Minibinder design against a DUF86 domain-containing protein

The target is a DUF86 domain-containing protein from the Patescibacteria group. Its sequence: MDKAPTPYLLHIRDSIELIALYIKNYTFEKFKSDRKTQDAVIRQLEIIGEATTHLEAGFKTDHPEIPWKEIAGFRNVLAHQYWDIDMDIVWKASTKEILELKTALLPIINRLLLEK

The starting binder, a helical miniprotein of 69 residues: PSRRLPPQTRGWFRLFFRQAAHIARTPRGAREAAALLADYLAMGDPYAGDEDYQRALRELVDRIERVLQ

In silico complex, binder last:
């Protein structure tokens, strides 16, 4: 266990929670007109994807229910083309995909935190 | 067997393909989409048997090729 997964998983959880805070009580129409919030959310989505790249391959293999490749790939499209991002996909990721990710990660995080 | 993906995987790859198709509306965007797709496939392609994935991939490739002619 040379690289513990817990710090990276906590970063992912914290970024998901920041996104939820940023868009609290937002509609999609409000989100589309709010460039500052869009940029903040995109930054957090990039942090989520970056954190997954630091997890060891063995850990990812042990958790195939989580789409590690797709999360990293999504980060890549956001990072390389930030000036031409479809805000509908950002909104969908922020209101659905990352919440499902959090649901899958929380049991893992809780187990790792109890293993002291 | 055409649909063997974990439930969450489908949502995420659809977002990737949508963004790539979105930027592939111009020759410059198509070149960037092609590069992003190449990087994505280089990470592995475990979905070769999924019909929705293969259709999305084929549609993106066709768009890129058409724009870049």
């Amino acid at each position: 266990m040379d690289k513990a997964p817990t710090p990276y998983l906590l970063h992912i959880r914290d970024s998901i929670e920041l996104i939820a805070l940023y868009i609290k009580n937002y509609t999609f129409e409000k989100f589309k007109s709010d460039r500052k919030t869009q940029d903040a959310v995109i930054r957090q989505l990039e942090i989520i994807g970056e954190a997954t790249t630091h997890l060891e391959a063995g850990f990812k293999t042990d958790h195939p229910e989580i789409p590690w490749k797709e999360i990293a790939g999504f980060r890549n499209v956001l990072a390389h083309q930030y000036w031409d991002i479809d805000m509908d996909i950002v909104w969908k990721a922020s209101t659905k995909e990352i919440l499902e990710l959090k649901t899958a990660l929380l049991p893992i995080i809780n187990r790792l935190l109890l293993e002291k | 067997p055409s649909r063997r993906l974990p439930p969450q995987t489908r949502g995420w790859f659809r977002l990737f393909f949508r963004q790539a198709a979105h930027i592939a509306r111009t020759p410059r965007g198509a070149r960037e989409a092609a590069a992003l797709l190449a990087d994505y496939l280089a990470m592995g392609d475990p979905y070769a048997g999924d019909e929705d994935y293969q259709r999305a991939l084929r549609e993106l490739v066709d768009r890129i090729e058409r724009v870049l002619q």

The site on the target is a mostly helical surface where hydrophobic residues, including F74, V77 and I89, lie among charged ones such as K69, E70 and E97. One adjoining loop carries P67, and another carries Q81, D84, I85 and D86. Every structure and binding effect described here is computed, not measured.

At the start, the binder's first helix lays W12, L15, F16 and Q19 along this surface, while its second adds E32, L36, Y40 and M43. Each trial applies one or more replacements to the running best, initially the starting design, and is compared with it.

Trial 1 is Q19K. Its predicted consequence is greatly weakened binding. The binder's glutamine rests against target V77, I85 and I89 and hydrogen-bonds to the backbone of D84 and D86. With lysine, no reliable bound structure emerges. A charged amine is probably a poor substitute for a neutral amide in this partly hydrophobic spot.

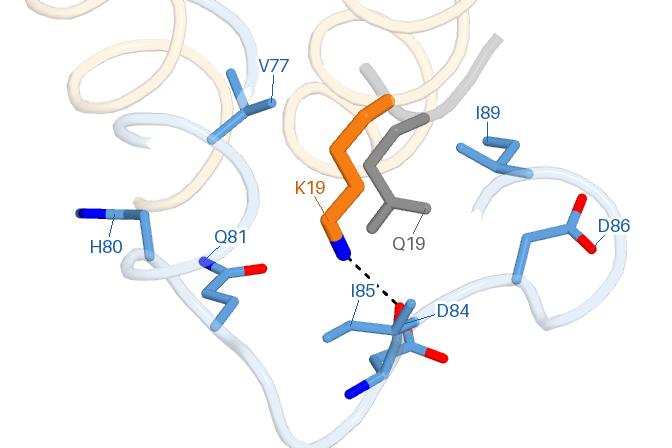
Close-up of Q19K, with the old side chain in gray, the new one in orange, and target residues including V77, D84 and D86 in blue. These views use one predicted model apiece and draw its polar contacts as dashes; a bond that most other predictions lack is treated as absent in the text.

In trial 2, think of Q8S+Q19R+L36Q+G44S as a large downgrade to predicted binding. The original residues reach across the site, from binder Q8 against target P67 and E100 to binder L36 against target N76, V77 and H80. The variant cannot be placed with confidence. Losing Q19 is a plausible cause, but no replacement is isolated.

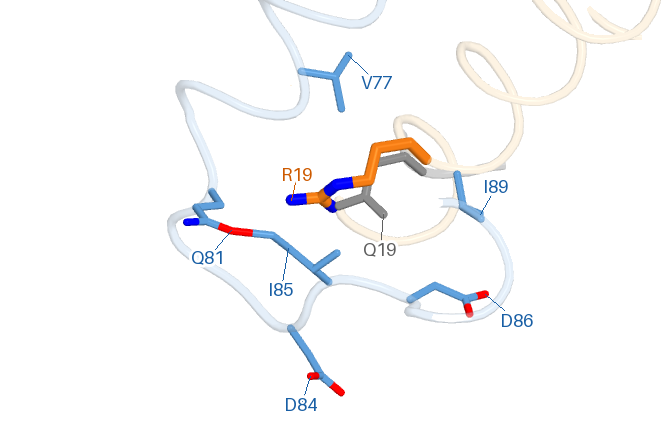
Q19R with target V77, D84, I85 and D86.

Trial 3 brings Q8L, and predicted affinity for the target improves. Early in the first helix, leucine keeps glutamine's contacts with target P67 and E100 and also reaches L101, which binder W12 now touches too. The gain likely comes from a more continuous hydrophobic patch. Q8L is carried forward.

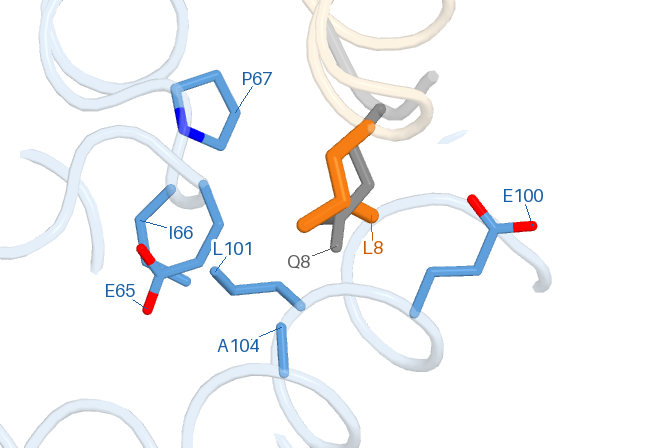
Q8L with target P67, E100 and L101.

In trial 4, modelled binding after F13M is better than that of the running best. Both side chains only graze target E70 from the first helix. Elsewhere, binder I23 gains contact with target V77, while binder Y47 loses its packing and hydrogen bond with target E70. These shifts do not clearly explain the gain. F13M is carried forward.

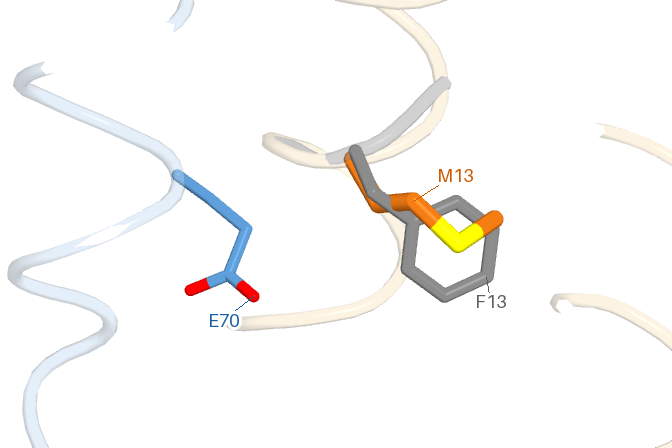
F13M with target E70.

Trial 5 is Y53E. Its computed consequence is roughly preserved binding. The tyrosine, in the third helix, just brushes target K69. Glutamate forms a salt bridge with that lysine but also sits near the negative charge of target E70, so attraction and repulsion may cancel. The running best keeps Y53.

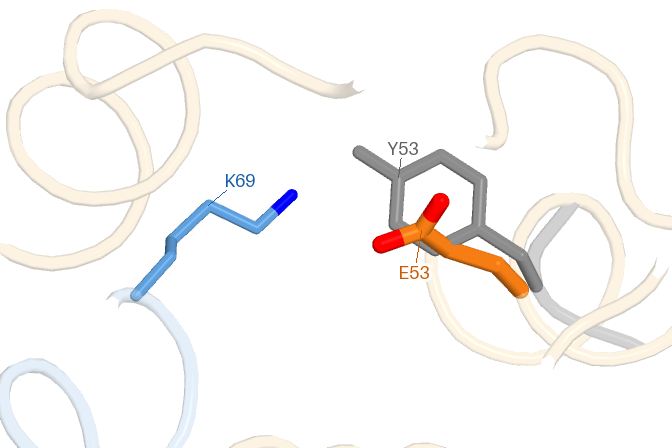
Y53E with target K69.

In trial 6, think of L15S+I23T+E32R+Y40I as a severe downgrade to expected binding. Beforehand, binder L15 lies against target F74, I89 and A93, binder I23 against target V77 and Q81, and binder E32 and Y40 hydrogen-bond to target Q81 and E70, respectively. Afterward, there is no dependable model of the complex. Small polar residues at 15 and 23 probably remove useful hydrophobic surface, though the effects cannot be separated.

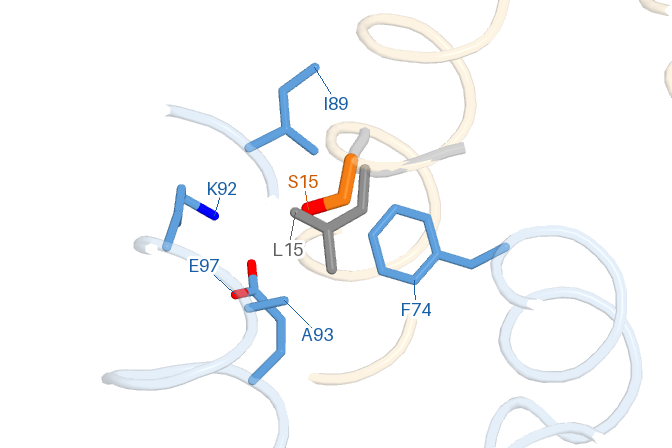
L15S with target F74, I89 and A93.

Trial 7 brings R18G+Q19R+L36G+Y40Q, and predicted affinity worsens sharply. The glycines give up binder R18's salt bridge to target D88 and binder L36's packing, and may also destabilize their helices. Binder R19 gains a salt bridge to target D86 and hydrogen-bonds along the nearby target backbone, though no longer to that of D86. These attractive-looking contacts do not rescue the combination.

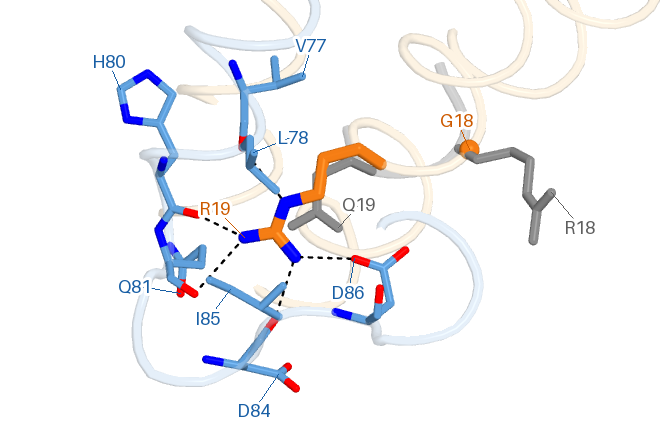
Q19R+R18G with target V77, H80, Q81, D84 and D86.

In trial 8, computed binding after L8Q+H22R+E32R+L36P is far worse than that of the running best. Binder R22 forms salt bridges with target D84 and D86, but position 8 loses target L101, undoing the earlier gain, and position 36 loses its hold on the target. Proline may also distort the second helix. The share due to each is unknown.

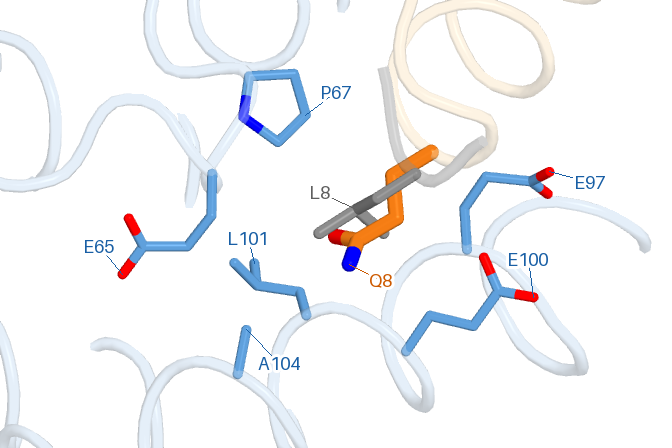
L8Q with target P67, E100 and L101.

Trial 9 is A20M. Its predicted consequence is weakened binding. Like alanine, methionine at this first-helix position scarcely reaches target V77. Meanwhile, binder W12, I23 and E32 lose their packing against target E70, V77 and H80, respectively. The added bulk may nudge the interface out of its fit. A20 stays.

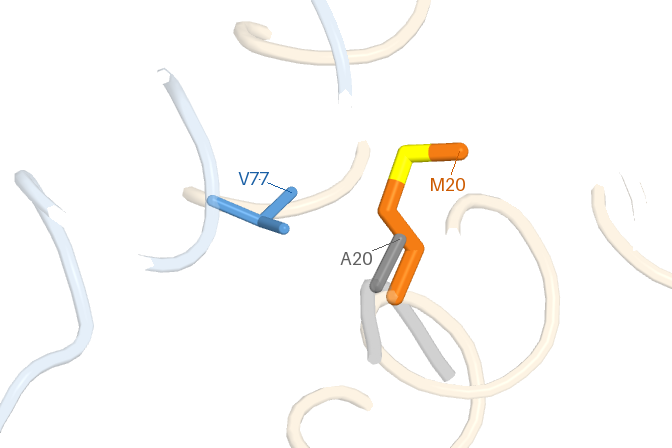
A20M with target V77.

In trial 10, think of L8A+H22R+E32T+L36I as about neutral for predicted binding. Alanine at binder position 8 keeps target P67 but loses E100 and L101. Binder R22 and R18 gain salt bridges with target D84 and D86, respectively, which may compensate. Binder I36 retains leucine's contacts, and T32 still touches target H80. None of these replacements is kept.

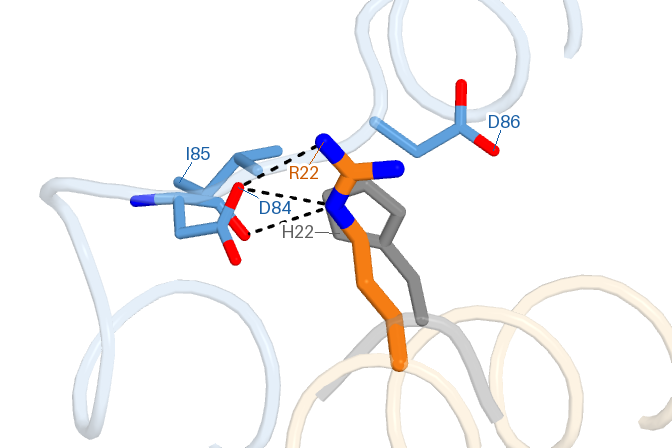
H22R with target D84, I85 and D86.

Trial 11 brings Q19H, and modelled affinity worsens greatly. Histidine still sits against target V77, I85 and I89, but the hydrogen bonds to the backbone of D84 and D86 disappear. Since this replacement is made alone and its own packing survives, those bonds appear central to glutamine's contribution.

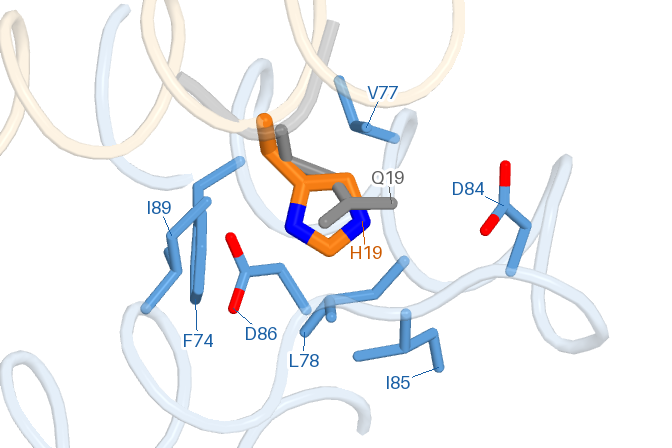
Q19H with target V77, D84, I85, D86 and I89.

In trial 12, predicted binding after L5A+E32R+L36A+D39R is better than that of the running best. Binder position 5, in a loop, has no lasting contact with the target either way. In the second helix, R32 leans on target Q81 without glutamate's hydrogen bond, A36 only skims target N76 and V77, and R39 just reaches target N76. Binder M13 settles against target E70. The contacts offer no clear explanation, and no single replacement can take the credit. All four are carried forward.

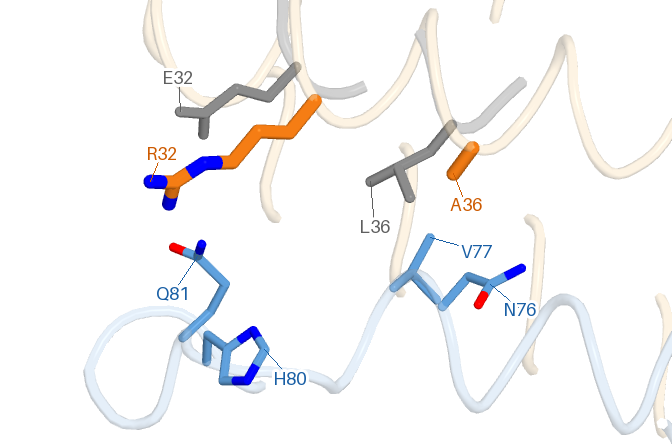
E32R+L36A with target N76, V77, H80 and Q81.

Trial 13 is R32E. Its expected consequence is essentially preserved binding. Where arginine touches target Q81, the restored glutamate lies against H80, Q81 and W83. Reversing the charge matters little, which suggests that R32 alone does not account for the preceding gain. The running best keeps R32.

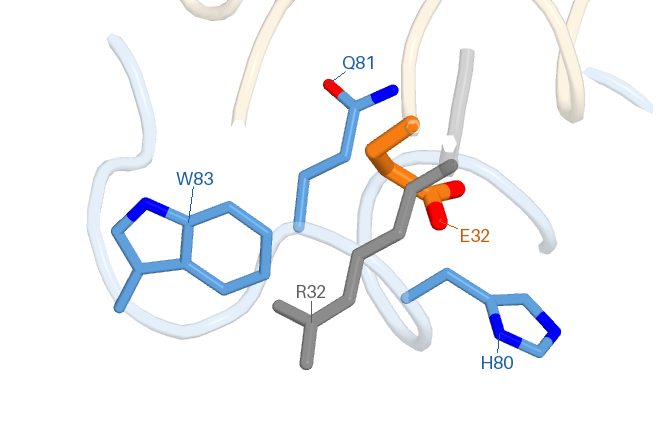
R32E with target H80, Q81 and W83.

In trial 14, think of L15W as a major downgrade to computed binding. The binder's leucine nestles among target F74, I89, K92, A93 and E97, whereas the tryptophan variant finds no trustworthy placement. The large ring is probably too bulky for this space, so hydrophobicity alone seems insufficient.

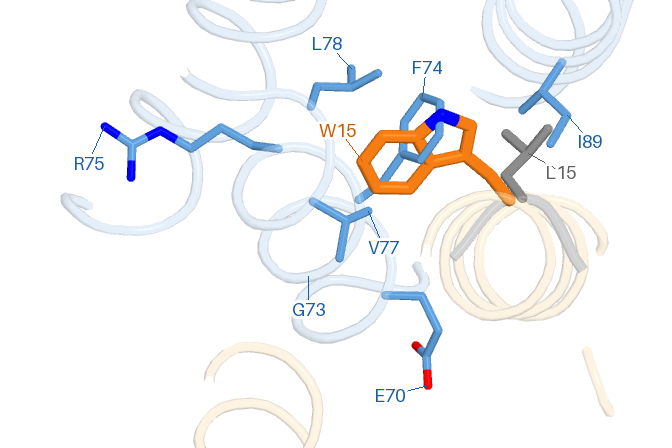
L15W, laid onto the earlier design's pose, with target F74, V77, L78 and I89.

Trial 15 brings L8R+R18S+Q19F+M43D, and predicted affinity falls steeply. Binder F19 packs broadly against target F74, V77, L78, I85 and I89, but its ring cannot make glutamine's hydrogen bonds. Binder position 8 loses target P67 and L101, and position 43 loses target K69 and A72. The result fits a need for glutamine at 19, although the other losses may contribute.

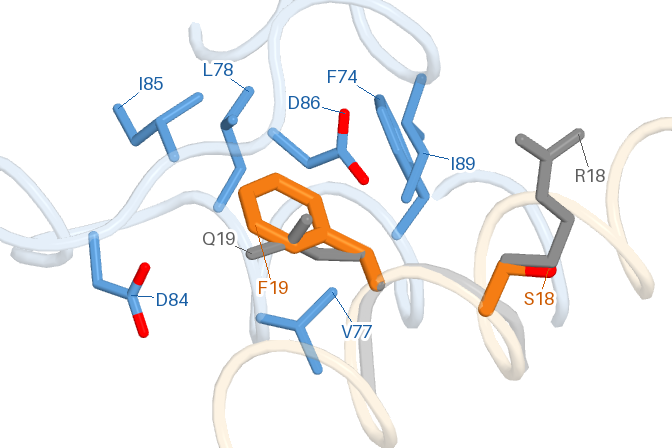
Q19F+R18S with target F74, V77, L78, I85 and I89.

In trial 16, modelled binding after R32H is on par with that of the running best. Histidine keeps the contact with target Q81 and adds a hydrogen bond to the backbone of N76, while binder R18 regains a salt bridge to target D88. These additions bring no clear benefit, perhaps because water competes for such polar groups. R32 stays.

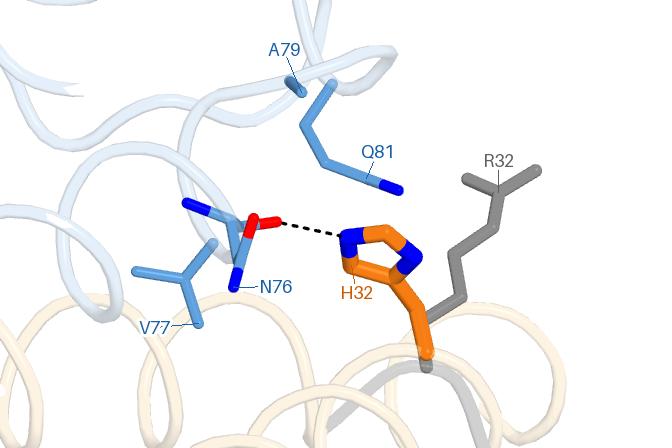
R32H with target N76, V77 and Q81.

The best design overall comes from trial 12 and carries L5A+Q8L+F13M+E32R+L36A+D39R relative to the start. It is predicted to bind far better than the starting design, and its interface is modelled with confidence. Its sequence: PSRRAPPLTRGWMRLFFRQAAHIARTPRGARRAAAALARYLAMGDPYAGDEDYQRALRELVDRIERVLQ

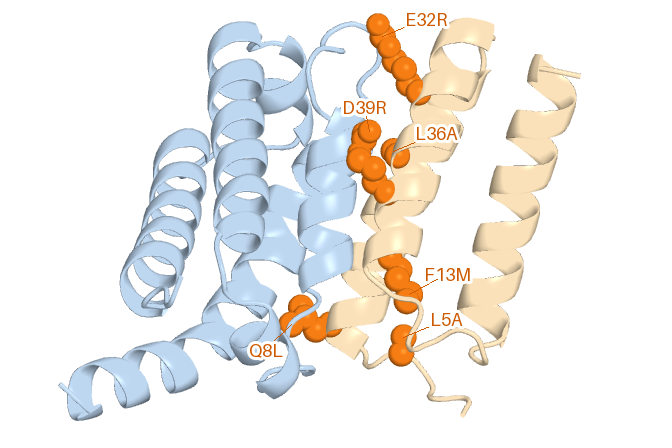
The whole final complex, with the target in pale blue, the binder in pale orange, and side chains that differ from the start as orange spheres.

For this target, the predictions favor a binder whose first helix carries most of the interface. That means leucine at 8 against target P67 and L101, a medium-sized hydrophobic residue such as leucine at 15 against target F74 and I89, and above all glutamine at 19, hydrogen-bonded to the target backbone at D84 and D86. The binder's aromatic W12 and F16 complete this face, though neither is varied in any trial. Methionine is favored over phenylalanine at 13, for unclear reasons.

Binder Y40, M43 and G44 cover the region around target K69. Binder position 32 accepts arginine, glutamate or histidine, and position 36 accepts isoleucine or alanine in the combinations tried. The predictions argue against replacing Q19 or adding bulk at 15 or 20. Less certainly, since the evidence comes from combined replacements, they also disfavor a small polar residue at 15 and new glycines or prolines within the contacting helices.